How does a protein grip a patch that offers flat rings, small greasy side chains and a carboxylate side by side? Nonpolar surface is best covered, while a charged group needs partners to replace the water it loses. That is the problem posed by our target, tRNA 2-thiouridine synthesizing protein A from Actinomycetes, possibly represented here by a single domain. All the structures and binding changes that follow are a computational model's predictions, not observations.

Here is the target: MSPVVLDGGDRRCVLLLIELRKLTTTLPGGAVVHLIATDPAAPIDLPAWCHLTGHEYLGPVDGHDRPAYGVRVTAGATVTRADRPWHRSDV

And here is the starting nanobody: QVQLVESGGGLVQAGGSLRLSCAVSGRTSSDNALGWFRQAPGKEREFVATIFVIDGFTLYADSVKGRFTISRDTAKNMVFLQMNSLKIEDTALYYCAVLDLSRPGSFLSDGFADYWGQGTQVTVSS

A model of the two together, with the target as the first chain:
């Protein structure tokens, strides 16, 4: 199955995590997202966010003309609040 | 409120080691992380390492991976940064911080940071 591409452009990572949260709630477990992000925070924030939620951080990925990072969706991962990407909904 | 006091900085030869300490007074919660940042003269403050209060998950800047270790003593309410194999480019003022992960923010920006210490100077000589 081809990865789902989320083009974050030059937006700050906090906004991208809000979009990533929204996208991952629509995808089945095992789906792969390639997040295009030029914000230098992305390779630090993404593994932390994946740890918090339970999604799998895949690291940098090839095949894009800008930096991109892989996330594999975990079924049953913790969903963050819609406008608070670091705040888990279950608490 | 939370207060942070760093110590352990000093002058060290390249290849040497230092251990920084941060005494944390006040309460922390499961929504916090504790972190170290550094700022060299004329440069922006940069992320070094963080440890999550809830489960001890650690994260490091690429420039320090394998050389620095963040740890925590919960009983003494202390955070440590063990710095090994020090390089001249590690010279900086090192800050301890309490990060509130319930806020919108990023580890590279200081948008998480609620409280900062005053810093401890690390100087690495050749």
């Amino acid at each position: 199955m081809s990865p789902v591409v989320l083009d974050g452009g030059d937006r700050r990572c906090v906004l991208l995590l809000i979009e990533l949260r929204k996208l991952t709630t629509t995808l089945p477990g095992g789906a792969v997202v390639h997040l295009i992000a030029t914000d230098p925070a992305a390779p630090i924030d993404l593994p932390a966010w994946c740890h918090l939620t339970g999604h799998e951080y895949l690291g940098p990925v090839d095949g894009h003309d800008r930096p991109a990072y892989g996330v594999r969706v975990t079924a049953g991962a913790t969903v963050t609040r819609a406008d608070r990407p670091w705040h888990r909904s279950d608490v | 409120q939370v207060q942070l006091v760093e110590s352990g900085g000093g002058l060290v030869q390249a290849g040497g080691s230092l251990r920084l300490s941060c005494a944390v007074s006040g309460r922390t919660s499961s929504d916090n992380a504790l972190g170290w940042f550094r700022q060299a003269p004329g440069k922006e403050r940069e992320f070094v390492a963080t440890i999550f209060v809830i489960d001890g998950f650690t994260l490091y800047a690429d420039s320090v991976k394998g050389r620095f270790t963040i740890s925590r003593d919960t009983a003494k309410n202390m955070v440590f940064l063990q710095m090994n194999s020090l390089k001249i480019e590690d010279t900086a003022l090192y800050y301890c911080a309490v990060l509130d992960l319930s806020r919108p923010g990023s580890f590279l920006s200081d948008g998480f940071a609620d409280y900062w210490g005053q810093g401890t100077q690390v100087t690495v000589s050749s």

We number each chain sequentially. On the target, P43, I44, D45, P47, A48 and H51 are helical, while P40, A41, W86 and H87 lie in loops. The binder's CDR2 faces P47, A48 and H51, its framework F47 rests on I44, and its CDR3 spans the region from P40 to A48, along with W86 and H87. Each step is compared with the reference, meaning the best design so far.

We begin in CDR2 with F to P at position 57, which is predicted to impair binding. The phenylalanine lies against the target's H51, and with proline the model finds no reliable pose. Losing the aromatic ring may be the cause, though proline also constrains the backbone.

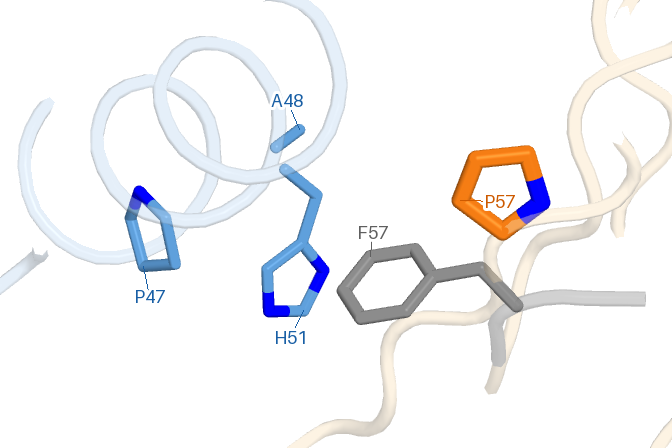
F to P at position 57 near the target's P47, A48 and H51, with the old side chain gray, the new one orange and target residues blue. The close-ups each come from a single predicted structure, whose polar contacts are dashed; some don't hold up in repeat predictions, and the text doesn't count them.

With F to T at position 57, the binder is far less likely to bind, by the model. Again the placement is uncertain. Threonine is short and partly polar, and probably cannot cover the target's H51 as a phenyl ring does.

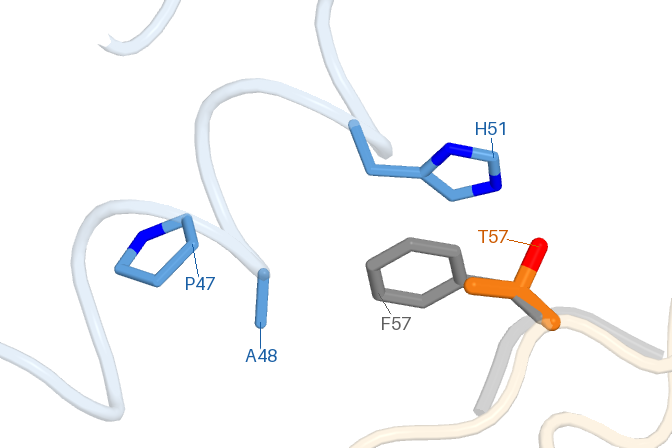
F to T at position 57, laid onto the reference pose, with the target's P47, A48 and H51.

In CDR3, R to L at position 103 leaves predicted binding essentially unchanged. Both side chains only graze the target's W86, so the charge here seems to matter little. We keep the arginine.

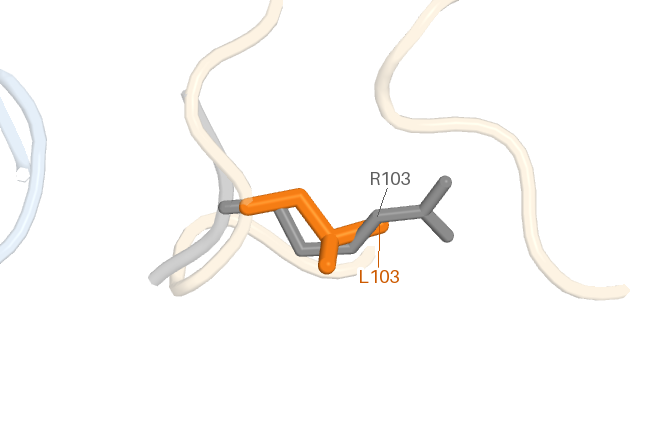
R to L at position 103, with no target residue near enough to draw.

Nearby, L to M at position 101 is predicted to improve binding. Leucine brushes the target's W86 and H87, and methionine brushes only W86. An unbranched chain might settle into the loop more easily, but these faint contacts do not explain the gain. M101 enters the reference.

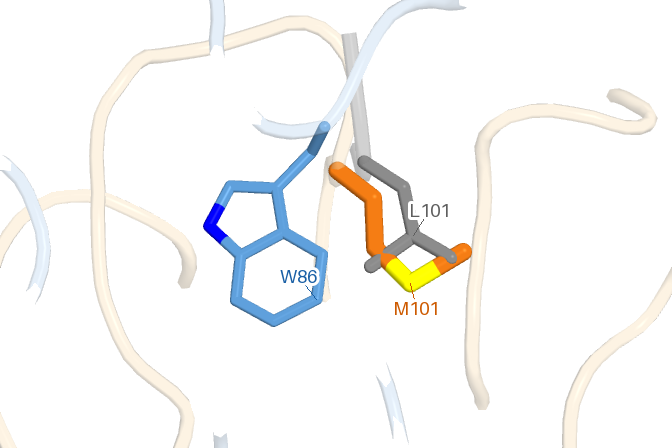
L to M at position 101, beside the target's W86.

Back in CDR2, D to Y at position 55 makes binding less likely, by the model. The aspartate sits against the target's H51 and hydrogen-bonds to it, whereas the tyrosine variant has no dependable pose. A compact carboxylate plausibly suits that histidine better than a bulky phenol.

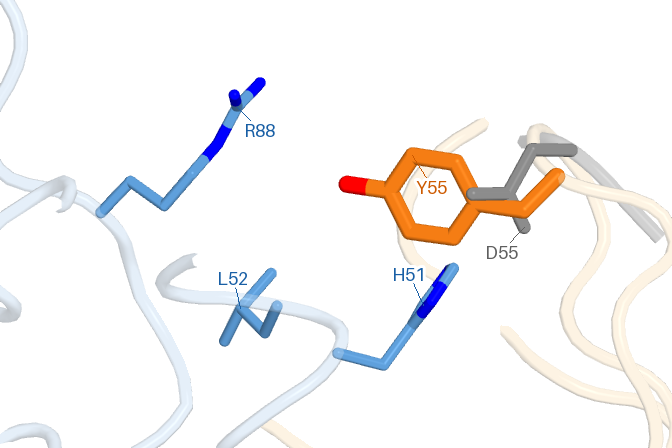
D to Y at position 55, laid onto the reference pose, with the target's H51, L52 and R88.

Next comes L to Y at position 108 in CDR3, and the prediction is improved binding. In the reference, leucine covers the target's P40 and A41. Tyrosine covers both, reaches I44 and adds a backbone hydrogen bond to D45, while the binder's neighboring F107 lets go of I44. The broad ring seems to suit this nonpolar patch, and may seat the backbone better too. We carry Y108 forward.

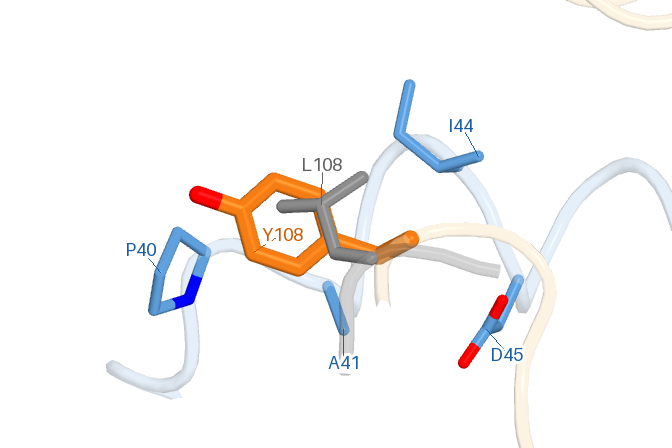
L to Y at position 108, with the target's P40, A41, I44 and D45.

Also in CDR3, S to W at position 102 is predicted to impair binding. Serine makes a backbone hydrogen bond to the target's H87. Tryptophan keeps it and leans on L52, W86, H87 and R88, and the binder's F52 now meets the target's L52. The added contacts do not account for the loss, and they remind us that more contact need not mean a better design.

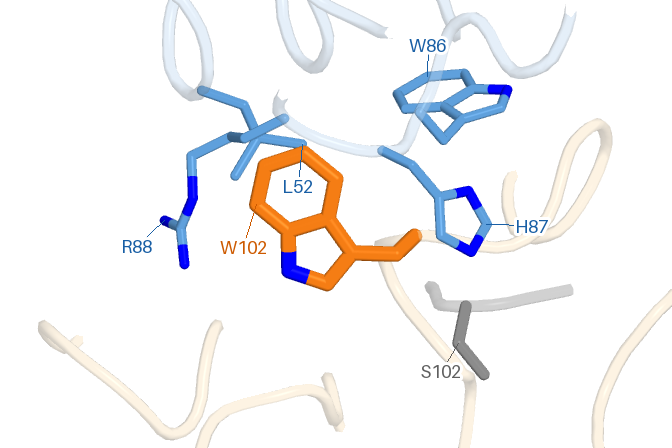
S to W at position 102, the old binder laid onto the new pose, with the target's L52, W86, H87 and R88.

After D to T at position 110, the model rates the binder more likely to bind. Neither side chain at this CDR3 position holds a steady contact with the target, and the backbone hydrogen bond from the binder's S102 to the target's H87 disappears. Any benefit is presumably indirect, through loop shape or charge. T110 joins the reference.

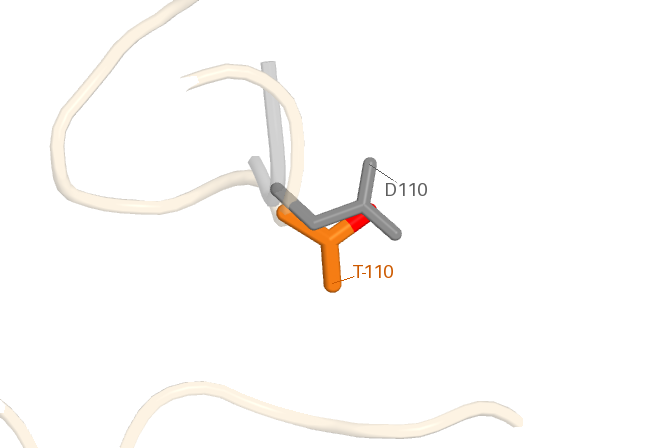
D to T at position 110, with no target residue within drawing range.

Now take G to M at position 105, a CDR3 replacement predicted to impair binding. The backbone hydrogen bond to the target's W86 survives, so the contacts offer no explanation. Perhaps the loop needs glycine's conformational freedom here.

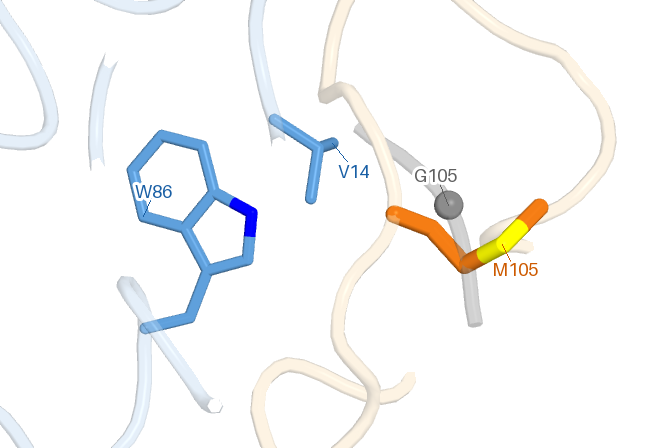
G to M at position 105, with the target's V14 and W86.

Returning to CDR2, F to E at position 57 is predicted to impair binding severely. Glutamate still lies against the target's H51, as phenylalanine does. Touching the histidine is apparently not enough, and a flexible, charged chain may be a poor substitute for a flat, nonpolar face.

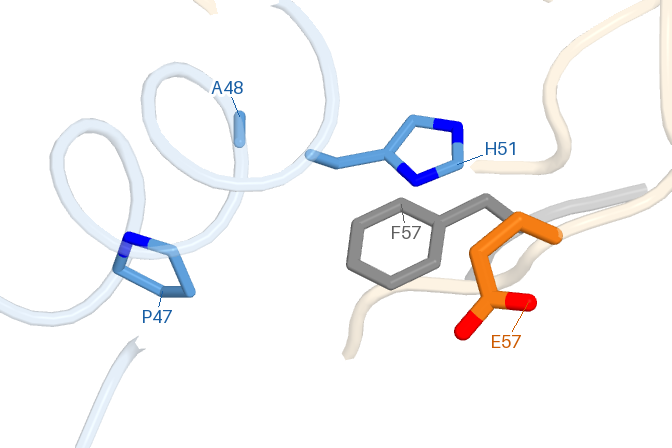
F to E at position 57, with the target's P47, A48 and H51.

F to S at position 57 makes binding much less likely, by the model. The ring that covers the target's H51 is gone, and no trustworthy pose emerges. Serine presumably has too little surface to stand in for it.

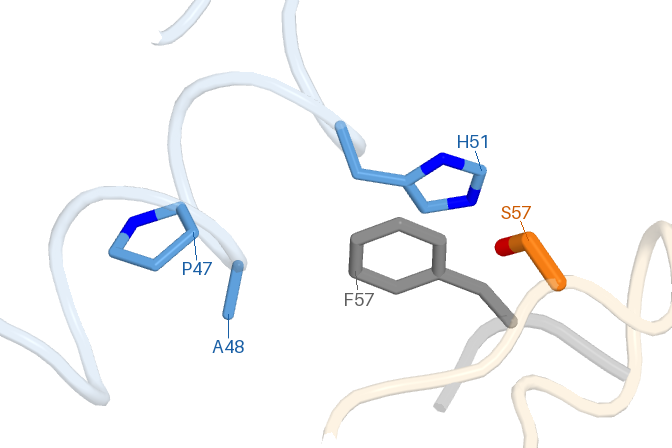
F to S at position 57, with the target's P47, A48 and H51.

In CDR3, F to H at position 107 brings a large predicted impairment. Phenylalanine nestles against the target's A48 and W86 while its backbone hydrogen-bonds to D45. With histidine, the model cannot place the binder with confidence. Both are aromatic, so this spot probably calls for the larger, more hydrophobic ring.

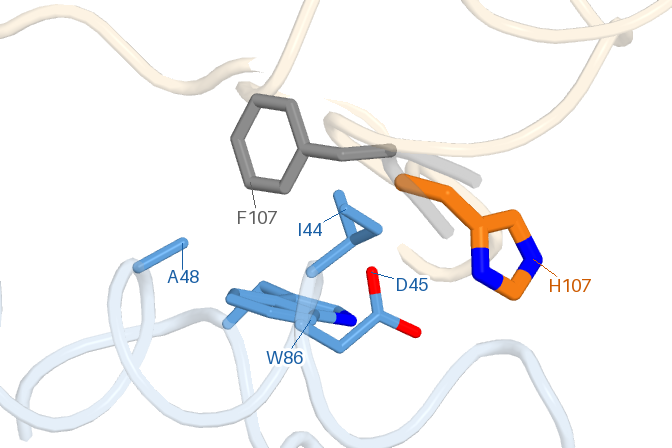
F to H at position 107, laid onto the reference pose, with the target's I44, D45, A48 and W86.

One residue earlier, S to K at position 106 leaves the binder far less likely to bind, by the model. Serine hydrogen-bonds to the target's D45, and the lysine variant has no convincing pose. You might expect a salt bridge, but a long chain may simply not fit where a small hydroxyl does.

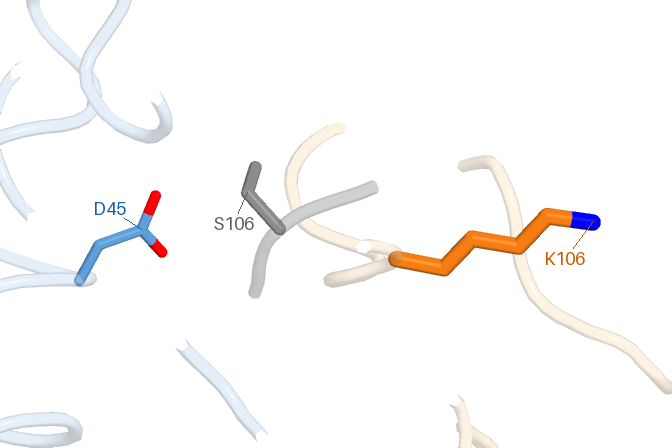
S to K at position 106, laid onto the reference pose, with the target's D45.

For F to R at position 57 in CDR2, the model predicts greatly impaired binding. The pose shifts. Instead of stacking against the target's H51, arginine hydrogen-bonds to the backbone of H51 and L52 and presses on L52 and R88, bringing positive charges together. The binder's D55 trades its hydrogen bond to H51 for a salt bridge with R88, and its L59 picks up H51 and L52. Meanwhile, its F47 leaves I44 and its F52 leaves H51. Repulsion may contribute, but the loss common to all these position 57 variants is the phenyl ring.

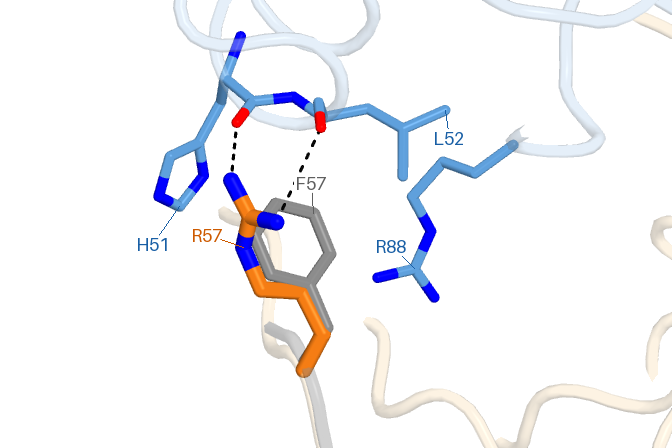
F to R at position 57, the old binder laid onto the new pose, with the target's H51, L52 and R88.

Staying in CDR2, F to G at position 52 is predicted to impair binding sharply. This phenylalanine also rests on the target's H51, and glycine keeps no lasting contact. Removing the ring likely exposes the histidine and may loosen the loop.

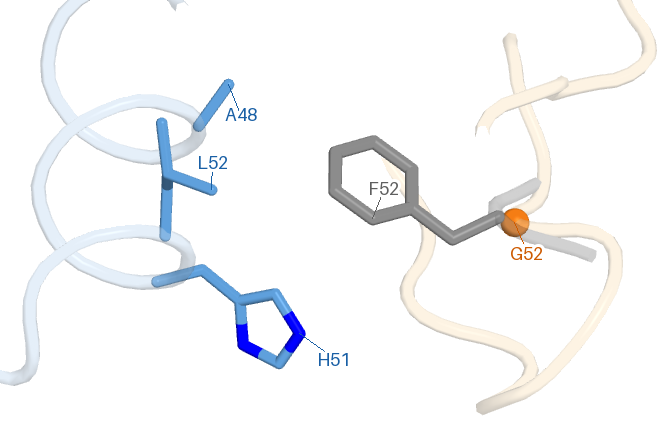
F to G at position 52, with the target's A48, H51 and L52.

With D to N at position 114 in CDR3, binding becomes more likely, by the model. Neither residue touches the target consistently, so the contacts leave this unexplained. The replacement removes a negative charge with little change in shape, which might help near the target's D45 or within the loop. N114 is kept.

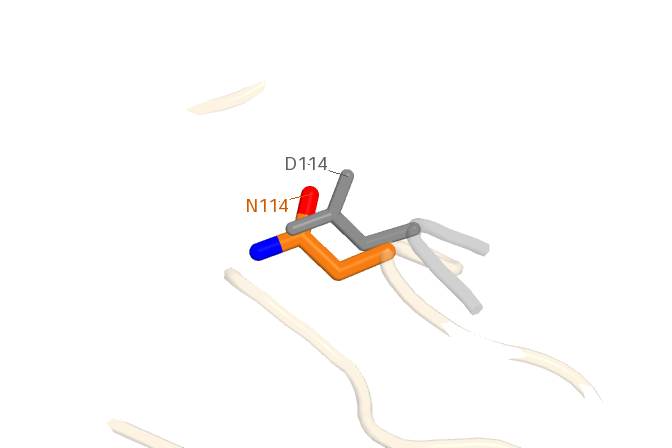
D to N at position 114, with no target residue close enough to show.

That gives us the best design overall, carrying M101, Y108, T110 and N114. By the model it is far more likely to bind than the start, although confidence in its interface is only moderate.

Its sequence is: QVQLVESGGGLVQAGGSLRLSCAVSGRTSSDNALGWFRQAPGKEREFVATIFVIDGFTLYADSVKGRFTISRDTAKNMVFLQMNSLKIEDTALYYCAVLDMSRPGSFYSTGFANYWGQGTQVTVSS

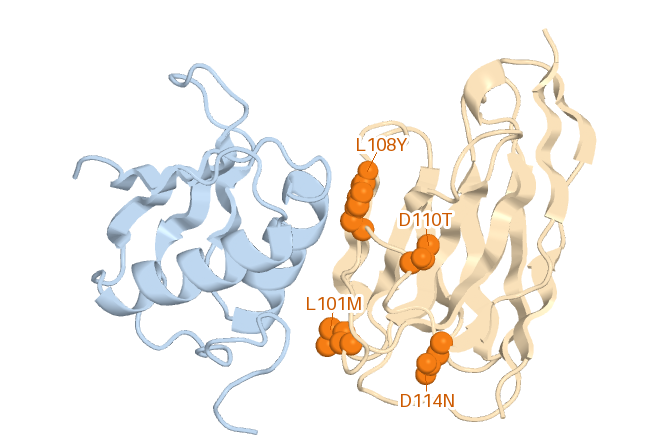
The final complex, with the target pale blue, the binder pale orange and side chains that differ from the start as orange spheres.

So what does this target want? Around its H51, the predictions favor phenylalanines at binder positions 52 and 57, with aspartate at 55 as a hydrogen-bond partner. At its D45, they favor a small serine at 106 and backbone hydrogen bonds from 107 and 108. They favor F107 against the target's A48 and W86, Y108 over its P40, A41 and I44, and glycine at 105 beside its W86. The binder's F47, L59 and F112 add nonpolar contacts, though none is tested here. Away from the main contacts, methionine at 101 and neutral residues at 110 and 114 are preferred, for uncertain reasons. The predictions argue against trading the interface phenylalanines for small, polar or charged residues, and against adding bulk at 55, 102, 105 or 106.